Side-chain changes in a minibinder against an Acrocarpospora SnoaL-like protein

The starting design is a 67-residue minibinder that meets its target, a SnoaL-like domain-containing protein from Acrocarpospora, mainly through its N-terminal loop and second helix.

Target: MDLHARYANAIDDGDAEAWARCFTPDGVLRTNRPLEVTGRLALRAFAESWIASRPGPSRHITWHHLVLEAELAGRCSAGLLVTTAEGVSMSYTAVYRDRFERVRAEWLLKERVVAIDRPERWER

Starting binder: QERINELSLSELKEFKEEIKEMDMDPLWKRVNIRLLETFIKERKKERDSSDSDDDDSDEDDARLYSN

Computed backbone of the complex, before any changes:
Amino acid sequence: MDLHARYANAIDDGDAEAWARCFTPDGVLRTNRPLEVTGRLALRAFAESWIASRPGPSRHITWHHLVLEAELAGRCSAGLLVTTAEGVSMSYTAVYRDRFERVRAEWLLKERVVAIDRPERWER
Amino acid sequence: QERINELSLSELKEFKEEIKEMDMDPLWKRVNIRLLETFIKERKKERDSSDSDDDDSDEDDARLYSN
Repeated sequence: MDLHARYANAIDDGDAEAWARCFTPDGVLRTNRPLEVTGRLALRAFAESWIASRPGPSRHITWHHLVLEAELAGRCSAGLLVTTAEGVSMSYTAVYRDRFERVRAEWLLKERVVAIDRPERWER
Repeated sequence: QERINELSLSELKEFKEEIKEMDMDPLWKRVNIRLLETFIKERKKERDSSDSDDDDSDEDDARLYSN
């Protein structure tokens, strides 16, 4: 659970380096559209792009965490709340599908798939 | 799914145009477009360095006008 908090706090705080370090050195972020980002250099660039693109202060929210420790796998629901002059709104919802790795004394993301919900397709 | 680390300059440009036309979450669209723009700039730097390839090019211009 500490990993989920470190990830969300890092990206919400605009700390692209700390966010990228939540992944293993060869870690992968993929989405159900359409890019795969591999390795901490590319992951940092992704985080920088994300931070530059958000329309205001944001909070990543995750819930319904399921961790299968023996398989080093996890799943949760995710969403993004954004605050603007018009108020607070939910920008999107998604499912995270995770693979973990233990590197020295740390749990890190080997892979996170962000399956973003669409009106025509509910992610499982 | 495209691995951005493996795309050429022309593939990056094509993919950027494809993403502009996709029906996708607006925030995630902007994120992907900015990311592709970052990689396009890096590929252009690599190509432009190869095309202008040495410090001699800069000296040639300076020497023509300062001599």

The loop runs along target residues P34 to T38, making backbone hydrogen bonds. The second helix lies against the target helix bearing F46, W50 and S53, with binder W28 reaching across to target Y92, V114 and I116. All structures and binding outcomes here are predicted, not measured. Each round changes the reference, meaning the best binder so far, initially the starting design.

1. The first changes are D23T, R30M and R34Y. Binder D23 forms a salt bridge with target R118, while both arginines hydrogen-bond to target S53. Predicted affinity falls steeply. The variant cannot be placed reliably, so losing those polar links is only a possible explanation.

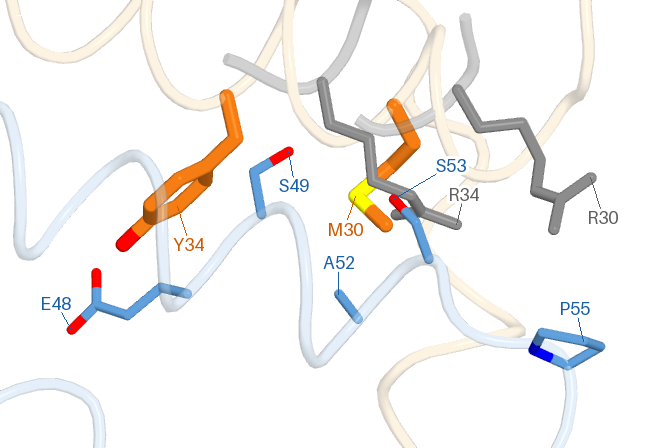
R34Y and R30M, overlaid on the reference pose near target S49, A52 and S53, with old side chains gray, new ones orange and target residues blue. Dashes in these pictures mark polar contacts in a single prediction; the description keeps to bonds found in a majority of the models.

2. Next come E2V and L35H. The backbone of binder E2 bonds to target P34 and E36, and binder L35 rests against target A45 and F46. The variant underperforms badly in silico. No dependable pose emerges, but polar histidine may suit that nonpolar patch poorly.

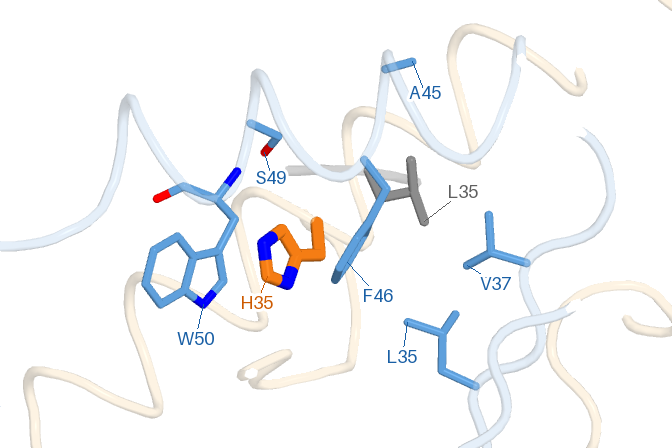
Binder L35H beside target V37, A45 and F46.

3. This round combines Q1M, N32Y and T38A. Binder Q1 touches target P34 and bonds to the target L35 backbone, binder N32 touches target L35, and binder T38 has no lasting contact. Predicted affinity rises, making this the reference. Methionine spreads across target R30 and R33 through E36. Tyrosine contacts target T31, L35 and F46, hydrogen-bonding to T31 and the L35 backbone. Alanine stays clear. The added coverage probably helps, though no change is tested alone.

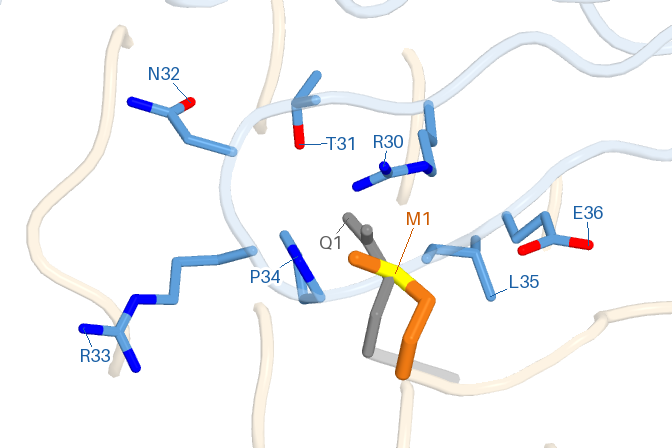
Q1M alongside target R30, R33, P34, L35 and E36.

4. K29S is paired with L35F. Binder K29 has no regular partner, while binder L35 meets target A45 and F46. The pair is predicted to bind much worse. Serine makes no lasting contact, and phenylalanine additionally reaches target V37 and A42. However, binder E2 loses its backbone bonds and binder I4 leaves target L35, suggesting that the larger ring displaces the N-terminal loop.

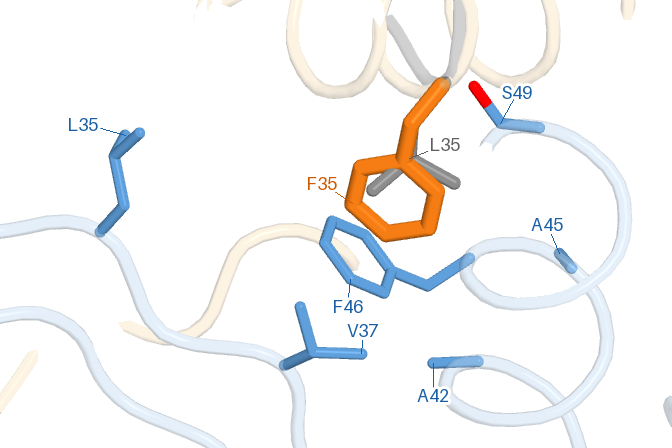
Binder L35F among target V37, A42, A45 and F46.

5. K29E and R30A alter neighbors on the second helix, where K29 is free of the target and R30 bonds to the target S53 backbone. Predicted affinity drops sharply. Glutamate finds no partner, alanine only grazes target S49 and S53, and binder W28 loses target W50. The missing hydrogen bond is a plausible cause, although the charge reversal could contribute.

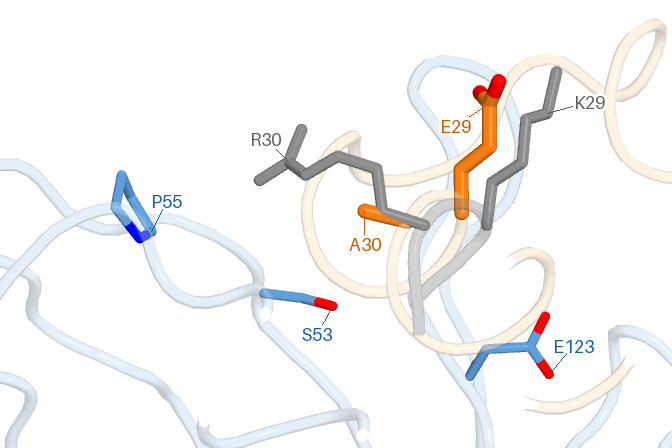
R30A and K29E with target S53, P55 and E123.

6. Y32R and R34M replace the tyrosine bonded to target T31 and the arginine bonded to target S53. This variant is predicted to bind far worse. Its placement is uncertain, but arginine may fit poorly beside target L35 and F46, and methionine cannot reproduce arginine's hydrogen bond.

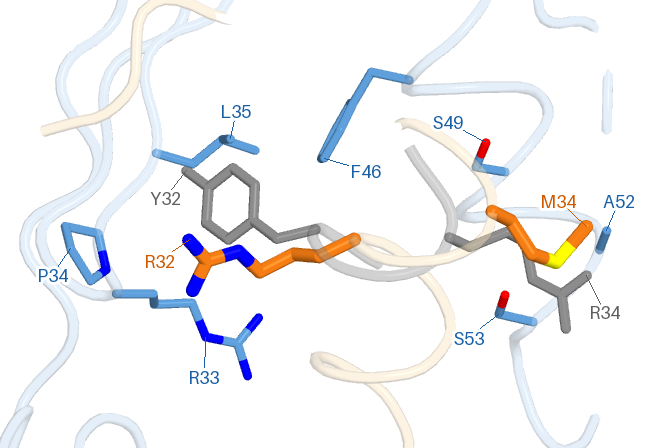
R34M and Y32R near target L35, F46, S49 and S53.

7. M24I, L27T and W28V come together. Binder M24 brushes target W122, L27 meets target W50 and S53, and W28 nestles among target F46, W50, Y92, V114 and I116. The result underperforms heavily in silico. There is no trustworthy pose, though smaller residues at 27 and 28 would presumably leave much of this hydrophobic surface uncovered.

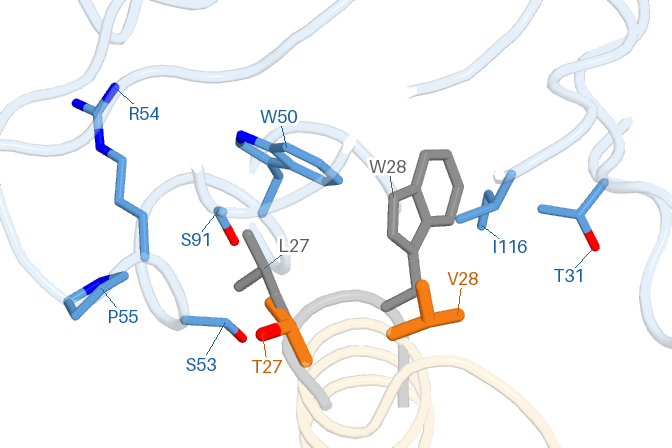
W28V and L27T, overlaid on the reference pose near target T31, W50 and I116.

8. The changes are M1N, I4V and L27V. Binder M1 covers target R30 and R33 through E36, I4 touches target L35, and L27 touches target W50 and S53. Predicted affinity falls a long way. Asparagine keeps only target P34, V4 preserves the old contacts, and V27 trades target S53 for P55. Reduced coverage at position 1 or the shift at 27 could be responsible.

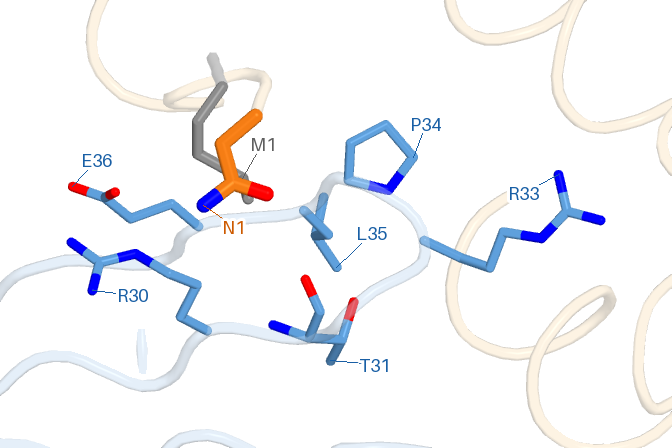
M1N beside target R33, P34, L35 and E36.

9. M1S and R3H accompany L35F. These replace the wide-reaching methionine, a salt bridge to target E36, and the leucine against target A45 and F46. The variant is predicted to bind worse. Serine touches only target P34, and histidine hydrogen-bonds to target E36. Phenylalanine again reaches target V37 and A42 while binder E2 loses its backbone bonds, supporting the displacement idea. The contacts do not explain why this decline is milder than in round 4.

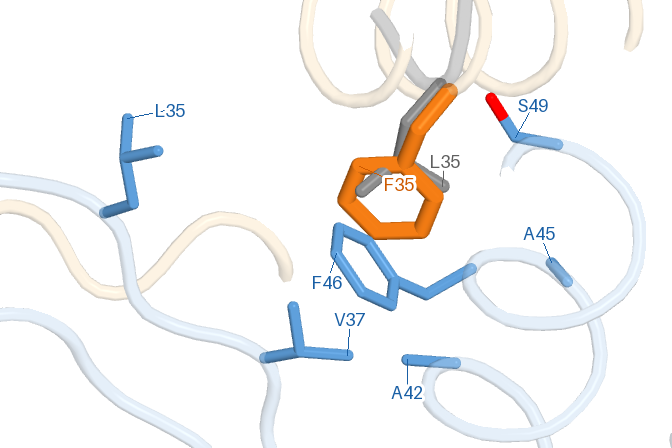
Binder L35F near target V37, A42 and F46.

10. Now N5L joins D23L. In the reference, binder N5 skims target T38, while D23 touches target W122 and bonds through its backbone to target R118. Predicted affinity falls markedly. L5 reaches target A42, and the L23 backbone bonds to target R33 instead. Binder M1 and I4 both leave target L35, and I4 loses its bond to target E36, so a loosened loop may outweigh the new contacts.

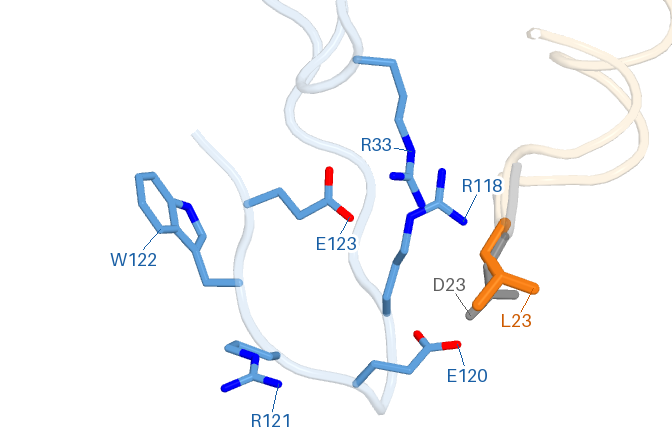
D23L with target R33, R118 and W122.

11. D25L and R30K affect the aspartate against target Y92 and W122 and the arginine bonded to target S53. In silico, the pair underperforms by a wide margin. Leucine keeps only Y92, and lysine touches S53 without the hydrogen bond. Binder W28 also loses target W50 and V114. Positive charge alone may be insufficient at position 30, though D25L clouds that reading.

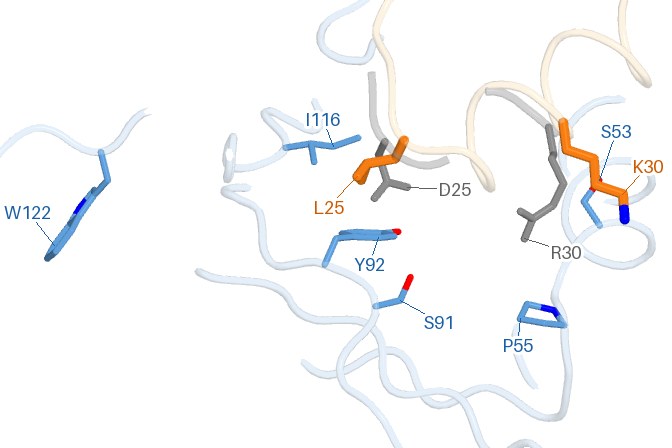
D25L and R30K near target S53, Y92 and W122.

12. This round tries D25Q, L27E and R34M, whose original residues contact target Y92 and W122, W50 and S53, and S49, A52 and S53, respectively. Predicted binding is much worse. Without a reliable pose, the suspects include a carboxylate beside target W50 and the lost hydrogen bond at binder position 34.

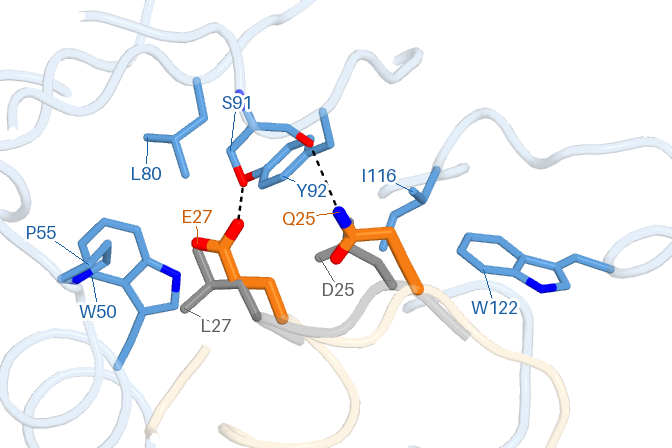
L27E and D25Q near target W50, Y92 and I116.

13. M1F and L27V replace the methionine along the target's R30 to E36 stretch and the leucine against target W50 and S53. Predicted affinity falls substantially. Phenylalanine touches only target P34, valine only target P55, and binder W28 loses target T31. Methionine's flexible reach may matter more than hydrophobicity alone, although L27V, shared with round 8, could explain both results.

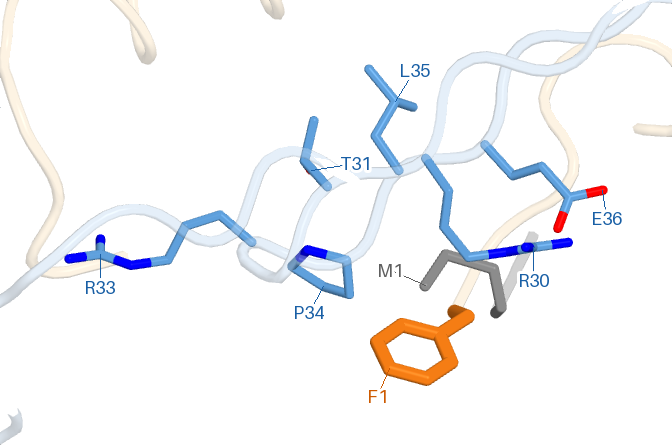
M1F beside target R30, R33, P34 and L35.

14. F15V comes with D25T. Binder F15, on the first helix, covers target P34 and L35, and D25 meets target Y92 and W122. The variant greatly underperforms in silico. Valine makes only glancing contact with target L35, as does threonine with target Y92 and I116. Both probably lack the reach to sit snugly.

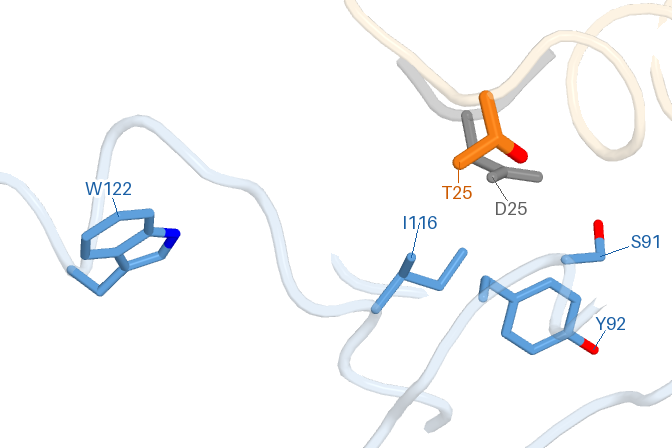
D25T near target Y92, I116 and W122.

15. E2V is combined with D25E, at the residue backbone-bonded to target P34 and E36 and the one touching target Y92 and W122. The variant outperforms the reference in silico and replaces it. Valine keeps its backbone bonds and adds contact with target L35. The longer glutamate forms a salt bridge with target R33 and touches target I116. Either gain might offset binder F15 and M22 leaving target P34. E2V's presence here also points toward L35H as the trouble in round 2.

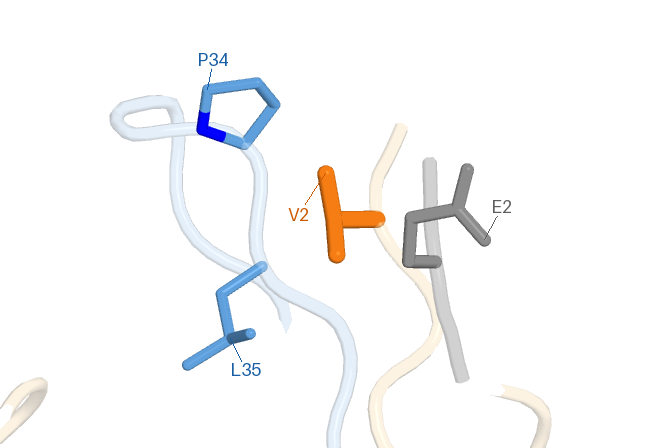
E2V beside target P34 and L35.

16. F15H, L35H and N67Q alter the ring touching target L35, the leucine against target A45 and F46, and a tail residue without steady contacts. Predicted affinity falls sharply. H15 and Q67 make no lasting contact. H35 reaches target V37 but lacks leucine's backbone bond to target S49, and binder V2 loses its backbone bonds. As with phenylalanine, a ring at 35 may disturb the loop.

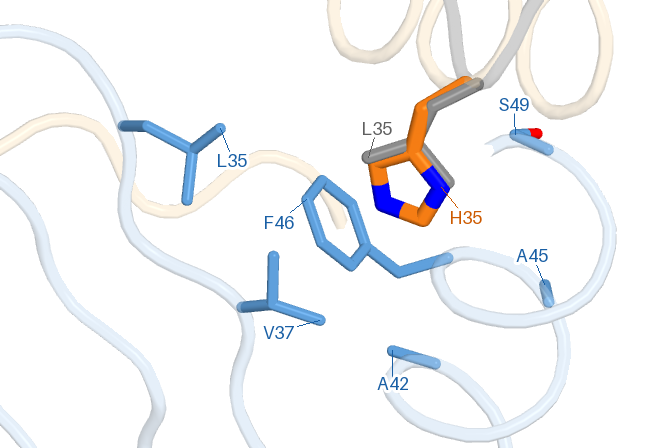
Binder L35H among target V37, A45, F46 and S49.

The best design is the reference from round 15, carrying Q1M, E2V, D25E, N32Y and T38A. It is predicted to bind far better than the start, with a confidently modelled interface.

Final binder: MVRINELSLSELKEFKEEIKEMDMEPLWKRVYIRLLEAFIKERKKERDSSDSDDDDSDEDDARLYSN

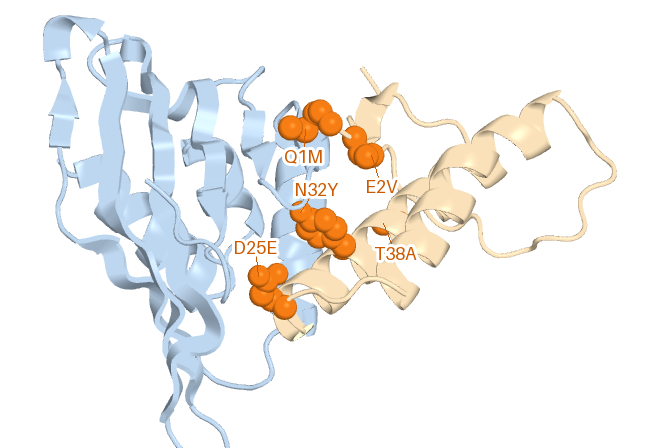
The final complex, with the target pale blue, the binder pale orange and side chains that differ from the start as orange spheres.

Since changes always come in groups, the preferences at single positions are inferences. The predictions favor a binder loop whose residues 2 and 4 pair through their backbones with target P34 and E36, supported by flexible M1, nonpolar V2 and I4, and R3's salt bridge. Binder F15 and Y32 supply aromatic cover for target L35, with Y32 also hydrogen-bonding.

On the second helix, they favor large W28 and aliphatic L27, V31 and L35 against the hydrophobic surface around target F46 and W50. At the edges, they favor arginines at binder 30 and 34 bonding to target S53, and glutamate at 25 reaching target R33. They argue against shrinking the hydrophobic anchors, putting rings at binder 35, replacing those arginines, or gaining contacts at the expense of the loop's backbone pairing.